Designing a minibinder for a Stenotrophomonas acetyltransferase

An exposed beta strand beside a helix poses a mixed chemical problem. Backbone groups need hydrogen bonds, hydrophobic side chains favor shelter from water, and the charges among them are costly to bury. Such a site, on a GCN5 family acetyltransferase from Stenotrophomonas, was the target for a 76-residue minibinder.

Target sequence: MANQEGIALAPAEPEDVEQLCTSLQRFNRPFVGEAQESEVRIVARDAQGALLGGILADVALGWLEIHVLWVEPGLRSTGLGSALLEACERRARELGAHSARLDTFDWQAEPFYACHGYAVFARLGDYPPGHERVFMSKRLV

Starting binder: MLIRITIEIRNGRNGSVVTATYDIERVDGSYDVSATASFDGRVVKRFSARVDDILSALRARPRSFDDAGFLSALLR

All structures and binding effects here were predicted by computer, and none was measured. Each variant was built from and compared with the best design so far, called the reference. Residues belong to the binder unless marked as the target's.

Adding N14->T in a loop and I54->L in the first helix was predicted to tighten binding, and both edits were kept. Neither position held a steady target contact before or after. Elsewhere, R61 settled against target R90, while L58 left target A83 and L74 left target L95. These shifts did not clearly explain the gain.

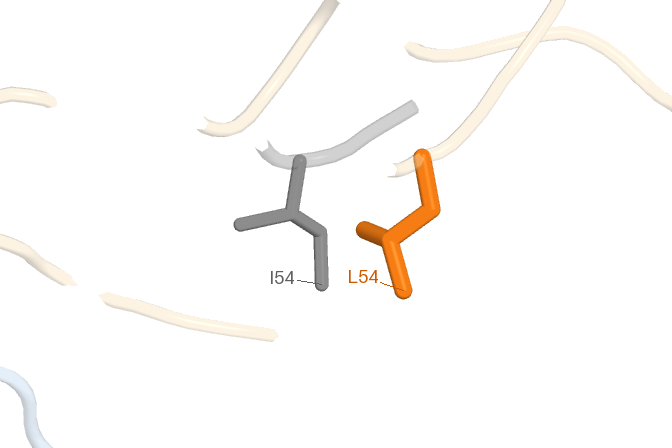
I54->L, with the old binder overlaid on the new pose, the old side chain gray and the new orange; target residues, blue in other close-ups, are too distant to appear. Here and below, any dashes link polar atoms that lie close in one sampled model; the text goes by what most predictions agree on, which may be fewer bonds.

For the variant with S48->A and R59->E, predicted affinity declined. Position 48, in the fourth strand, made no stable contact either way. On the first helix, R59 had touched target A83 and formed a salt bridge with target E86. Glutamate did neither, a plausible cause of the decline.

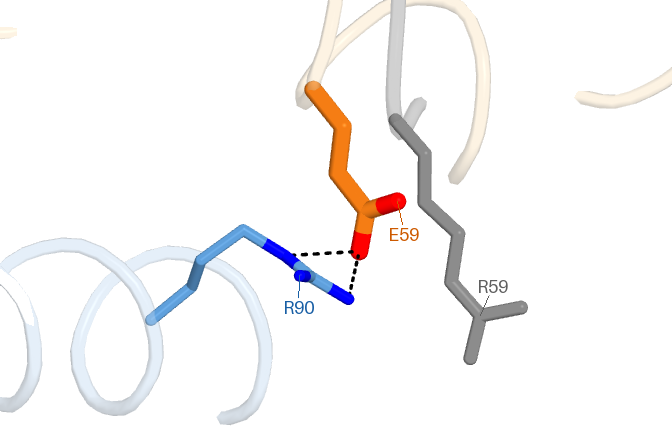
R59->E with target R90, the old binder overlaid on the new pose.

Together, M1->I, R10->K, L58->A and L71->M presumably made the binder inferior to the reference. On the first strand, K10 kept the backbone hydrogen bond to target E39 but lost the salt bridge, and the small A58 gave up leucine's contact with target L80. I1 reached target A47 and M71 traded target E94 for L95, apparently without making up the difference.

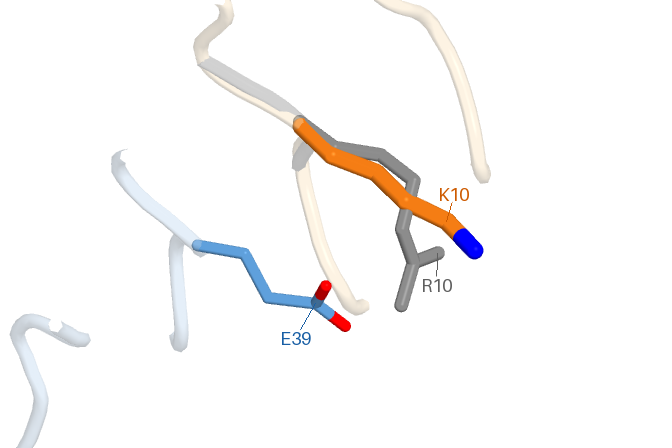
R10->K beside target E39.

Introducing I7->K and R59->G was expected to weaken binding greatly. I7, midway along the first strand, had rested against target I42 and R91. Lysine still touched the isoleucine but brought a positive charge close to the arginine, while glycine removed the salt bridge to target E86. Either could have hurt.

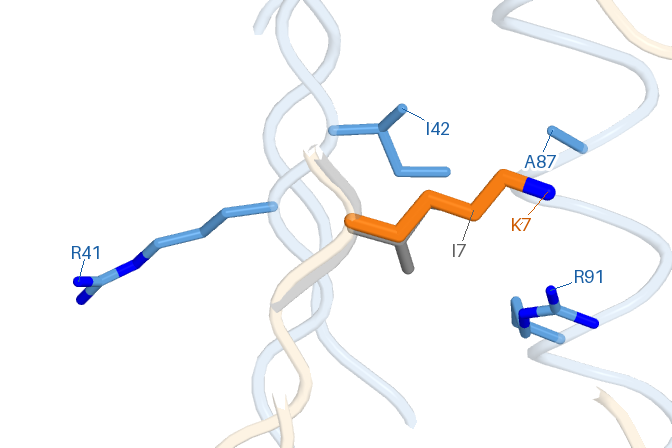
I7->K among target R41, I42, A87 and R91.

With M1->S and I7->K, computed affinity fell sharply. The binder could not be placed reliably, so its new contacts were unknown. Since M1 had held no steady contact, suspicion fell on the lysine.

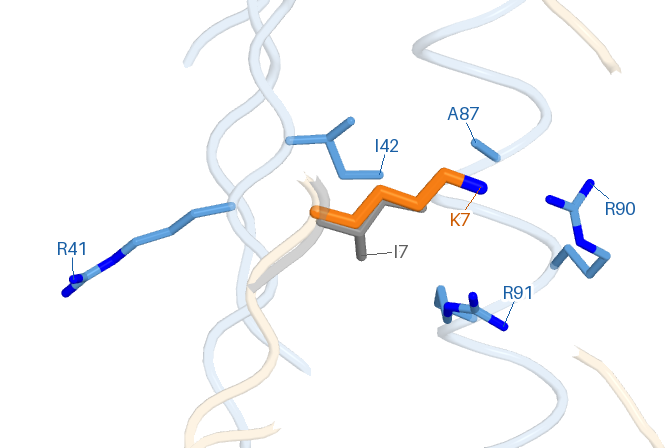
I7->K with target R41, I42, A87, R90 and R91.

The edits T6->I, I7->M, G12->R and V51->R gave a binder predicted to surpass the reference, and all were carried forward. I6 added side-chain packing to its backbone bond with target V43. M7, flexible and uncharged, preserved the contacts with target I42 and R91. In the loop after the strand, R12 lay against target E37 and E39 and formed a salt bridge with the latter, while R51 stayed out of the interface. The added packing and charge pairing probably helped, although Y22 lost its hydrogen bond to target R91.

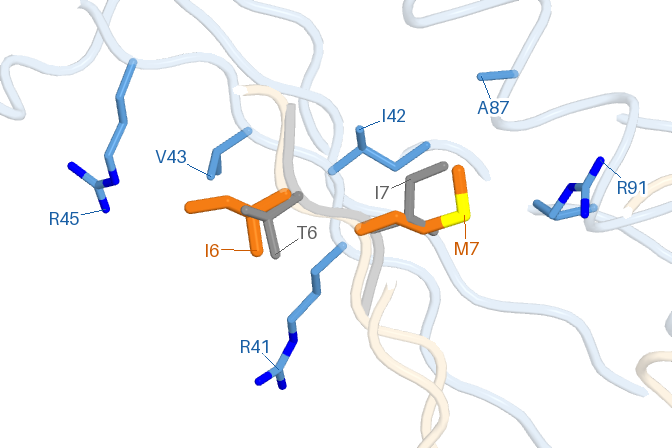
I7->M and T6->I with target R41, I42, V43, R45, A87 and R91.

Adding I3->E, N11->K and D67->H was predicted to make binding much weaker. Early in the first strand, I3 had covered target L52, a hydrophobic contact that glutamate abandoned. I9 also left target V40, and D66 lost its salt bridge to target R91. New hydrogen bonds from E3, K11 and H67 to target R45, Q36 and E94, respectively, seemed poor compensation.

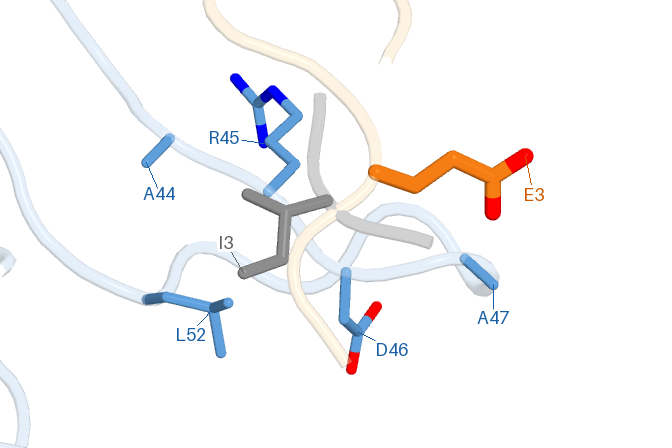
I3->E near target A44, R45, D46, A47 and L52.

For the D67->R and L71->V variant, modelled affinity held about steady, and the reference stayed. Loop residue 67 lost only a glancing contact with target E94. On the second helix, valine touched target E94 and L95 where leucine had touched target R91 and E94, perhaps an even trade.

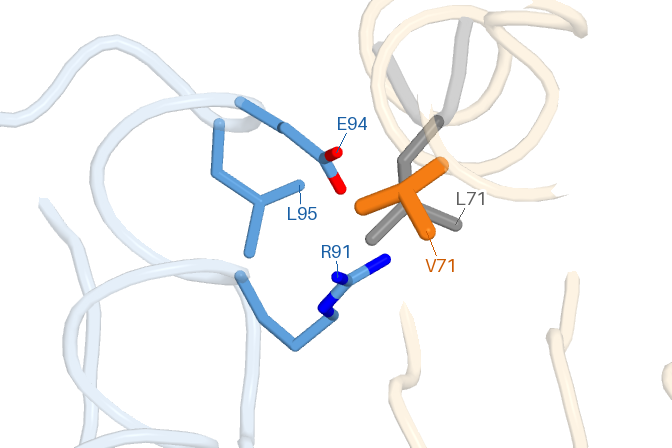
L71->V with target R91, E94 and L95.

R4->V with R59->Q presumably left the binder inferior to the reference. Valine kept the strand's backbone bond to target R45. Neutral glutamine could not maintain the salt bridge to target E86, which was the more visible loss, though the edits were not tested apart.

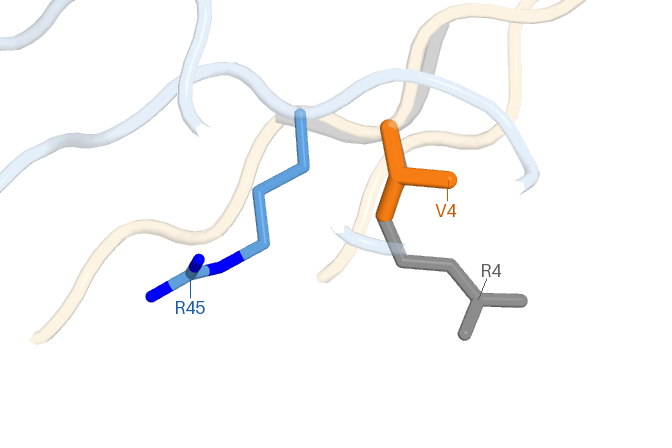
R4->V beside target R45.

Making L55->A and R61->L in the first helix was expected to tighten binding, and this became the reference. R61 had sat against target R90, positive beside positive, whereas leucine lay on target A83 and A87, whose methyl groups offer a nonpolar surface. A55 let go of target G79, while L58 gained target T78 and P62 gained target E86 and A87. The helix appeared to fit better, despite the loss of salt bridges from E8 to target R41 and from R59 to target E86.

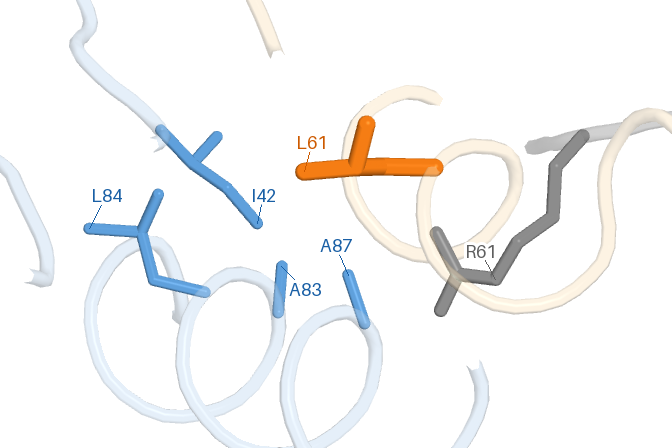
R61->L with target I42, A83, L84 and A87, the old binder overlaid on the new pose.

With R4->F and L58->S, predicted affinity dropped steeply. F4 retained the backbone bond to target R45. L58 had nestled against target T78 and L80, which the small, polar serine only grazed, suggesting that this helix position needed hydrophobic bulk.

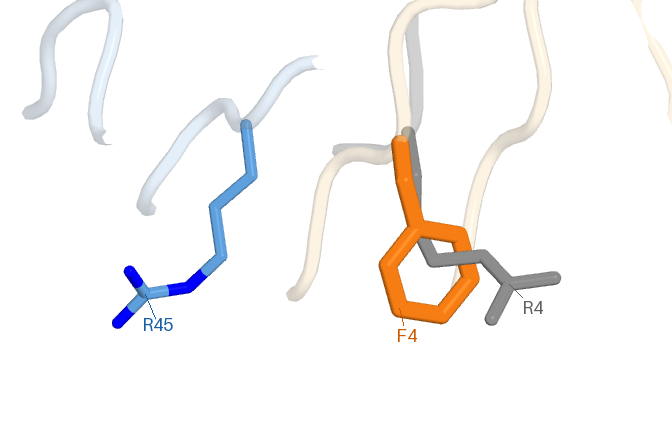
R4->F beside target R45.

I5->R and R13->N presumably made the binder far inferior to the reference. N13, in the loop, gained a hydrogen bond to the backbone of target E37. On the strand, I5 had fitted against target A44, whereas arginine lay against target I42, putting a charge in nonpolar surroundings. That probably cost more, and P62 also lost its packing on target E86 and A87.

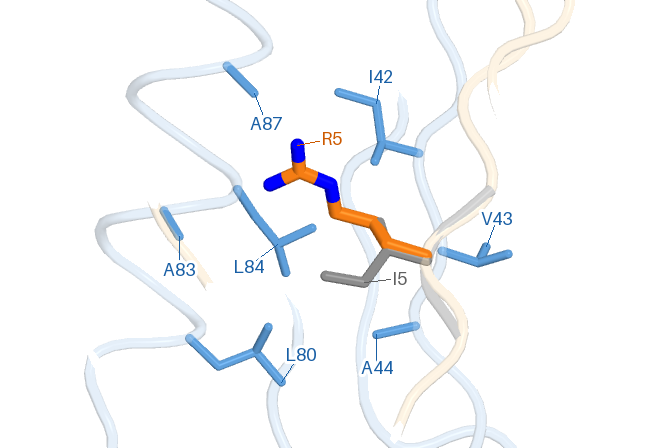
I5->R among target I42, V43, A44, L80, A83, L84 and A87.

Adding I3->V and M7->D was computed to weaken binding. Valine still reached target L52, and aspartate kept the contacts with target I42 and R91, even forming a salt bridge with the arginine. The bridge may not have repaid the cost of stripping water from a carboxylate. I9 also slipped off target V40, and L54 off target T78.

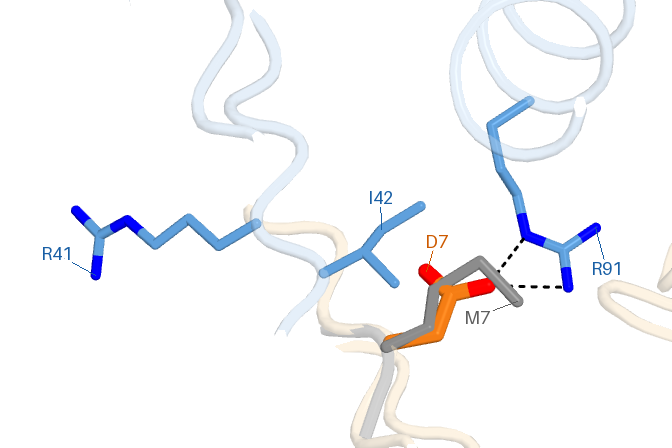
M7->D with target R41, I42 and R91.

For the variant with I3->Y, M7->R, D66->E and L75->H, predicted affinity declined sharply. Tyrosine stayed on target L52 and position 75 remained peripheral, but R7 placed a like charge beside target R91. In the loop, E66 lost aspartate's salt bridges to target R90 and R91. Both electrostatic changes were plausible culprits.

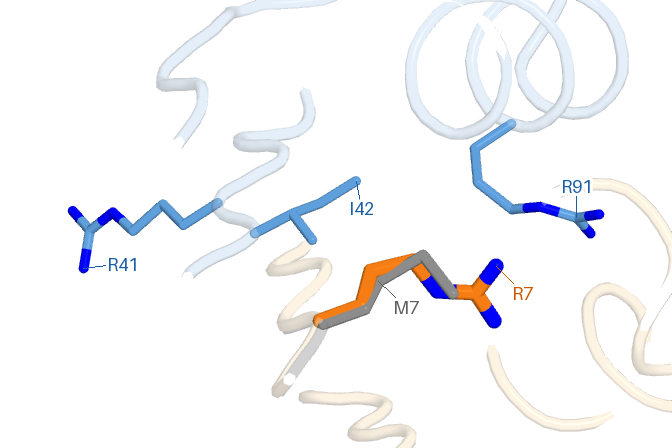
M7->R with target R41, I42 and R91.

L2->F, R63->G and S64->R gave a binder expected to fall short of the reference. F2 gained packing on target D46 and A47, G63 removed a charge near target R90, and R64 found no steady partner. These contacts did not explain the decline, though elsewhere I9, L58 and L71 lost their hold on target V40, T78 and E94, respectively.

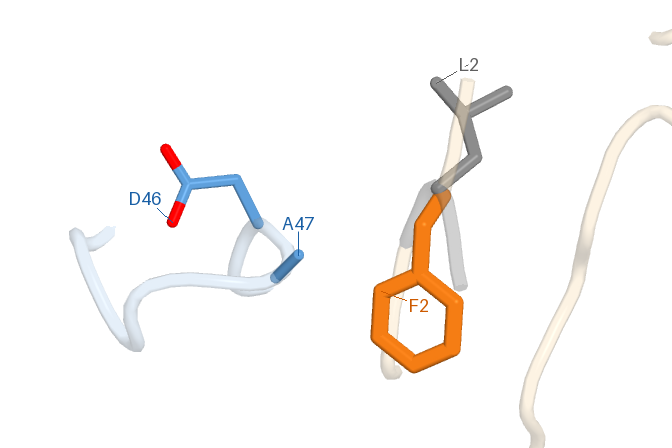
L2->F beside target D46 and A47.

Introducing L58->I and P62->K in the first helix was predicted to loosen binding. Isoleucine preserved the contacts with target T78 and L80. Lysine gained a salt bridge to target E86 but gave up proline's packing on target A87 and its backbone hydrogen bonds to target R90 and R91, which may have mattered more.

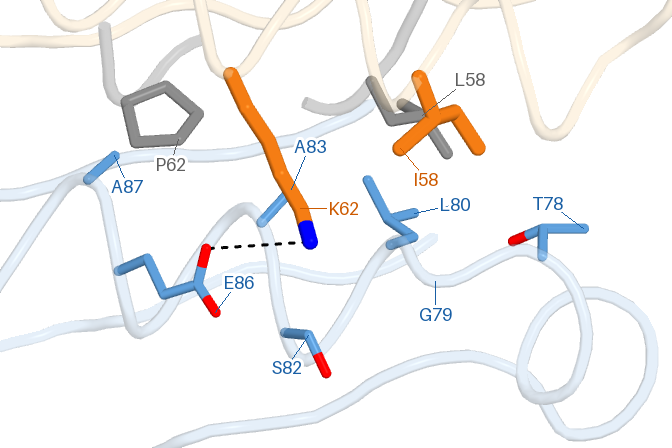
P62->K and L58->I with target T78, L80, A83, E86 and A87.

With L2->K, R26->E and R59->D, modelled affinity improved, and the edits were kept. K2 extended the strand pairing with a backbone bond to target A47, while E26, in the second strand, made no lasting contact. D59 sat near the like charge of target E86, but the reference had already lost the salt bridge there, perhaps making R59 easier to replace than before. L61 also gained target I42 and L84, so the benefit may have been partly indirect.

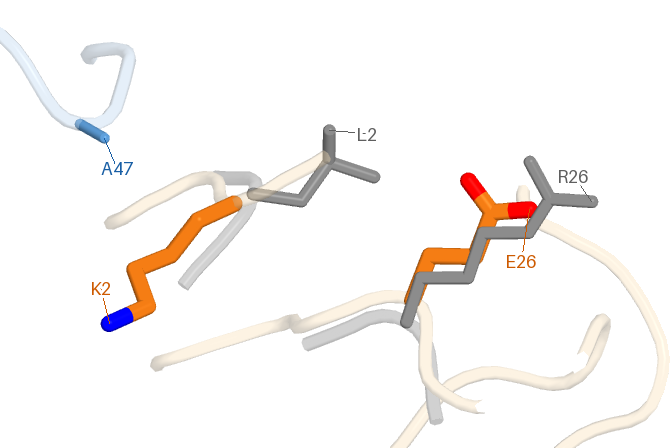
L2->K and R26->E, with target A47.

R12->Q, L61->F and R63->Y presumably left the binder on par with the reference, which was retained. Q12 kept its backbone bond but lost salt bridges to target E37, E39 and D58, and F61 held leucine's contacts except for target L84. In possible compensation, Y63 leaned on target R90 and D66 formed salt bridges with target R90 and R91.

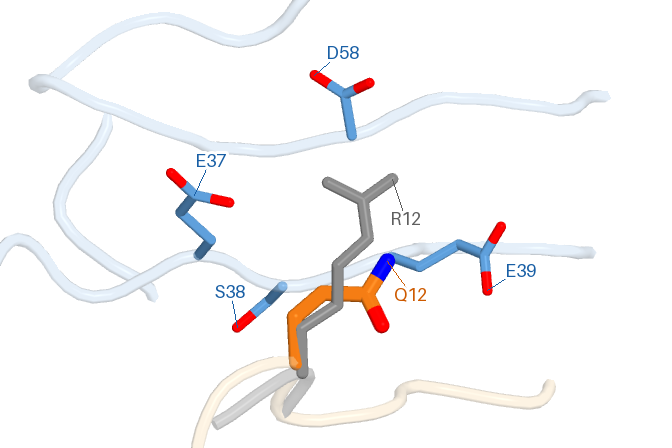
R12->Q with target E37, S38, E39 and D58.

The best design was therefore the variant that added L2->K, R26->E and R59->D to the earlier N14->T, I54->L, T6->I, I7->M, G12->R, V51->R, L55->A and R61->L. It was predicted to bind far better than the start, with a confidently modelled interface.

Final binder: MKIRIIMEIRNRRTGSVVTATYDIEEVDGSYDVSATASFDGRVVKRFSARRDDLASALDALPRSFDDAGFLSALLR

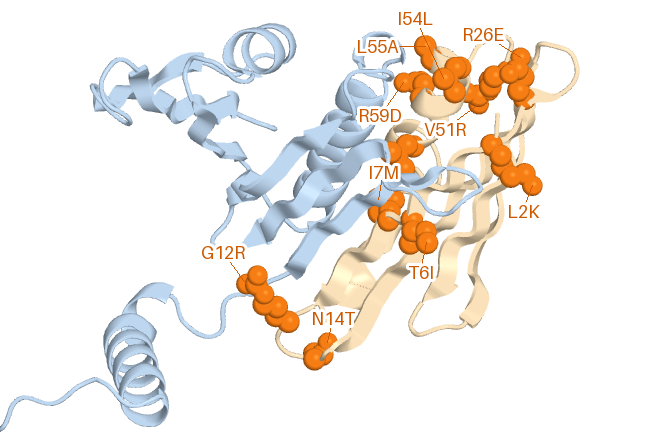
The final complex, with the target pale blue, the binder pale orange and side chains that differ from the start as orange spheres.

For this target, the predictions favored a binder strand whose even positions from 2 to 12 paired through the backbone with the target stretch from A47 to E37. Between them, hydrophobic side chains suited position 3 against target L52, 5 against target A44, 7 against target I42 and R91, and 9 against target V40 and L95. Every variant that put a charge at 3, 5 or 7 fared worse, even with a new salt bridge. Arginine at 12 matched the acidic patch nearby, though it appeared replaceable.

Along the target's helix, the predictions favored leucine at 58, a large hydrophobic residue at 61 and proline at 62, with the following loop offering its backbone to target R90 and R91, and L71 and L75 covering target L95. Because edits always came in groups, these preferences remained inferences. The changes to avoid appeared to be shrinking residue 58, charging the strand's hydrophobic face, and giving up an existing salt bridge with nothing in return.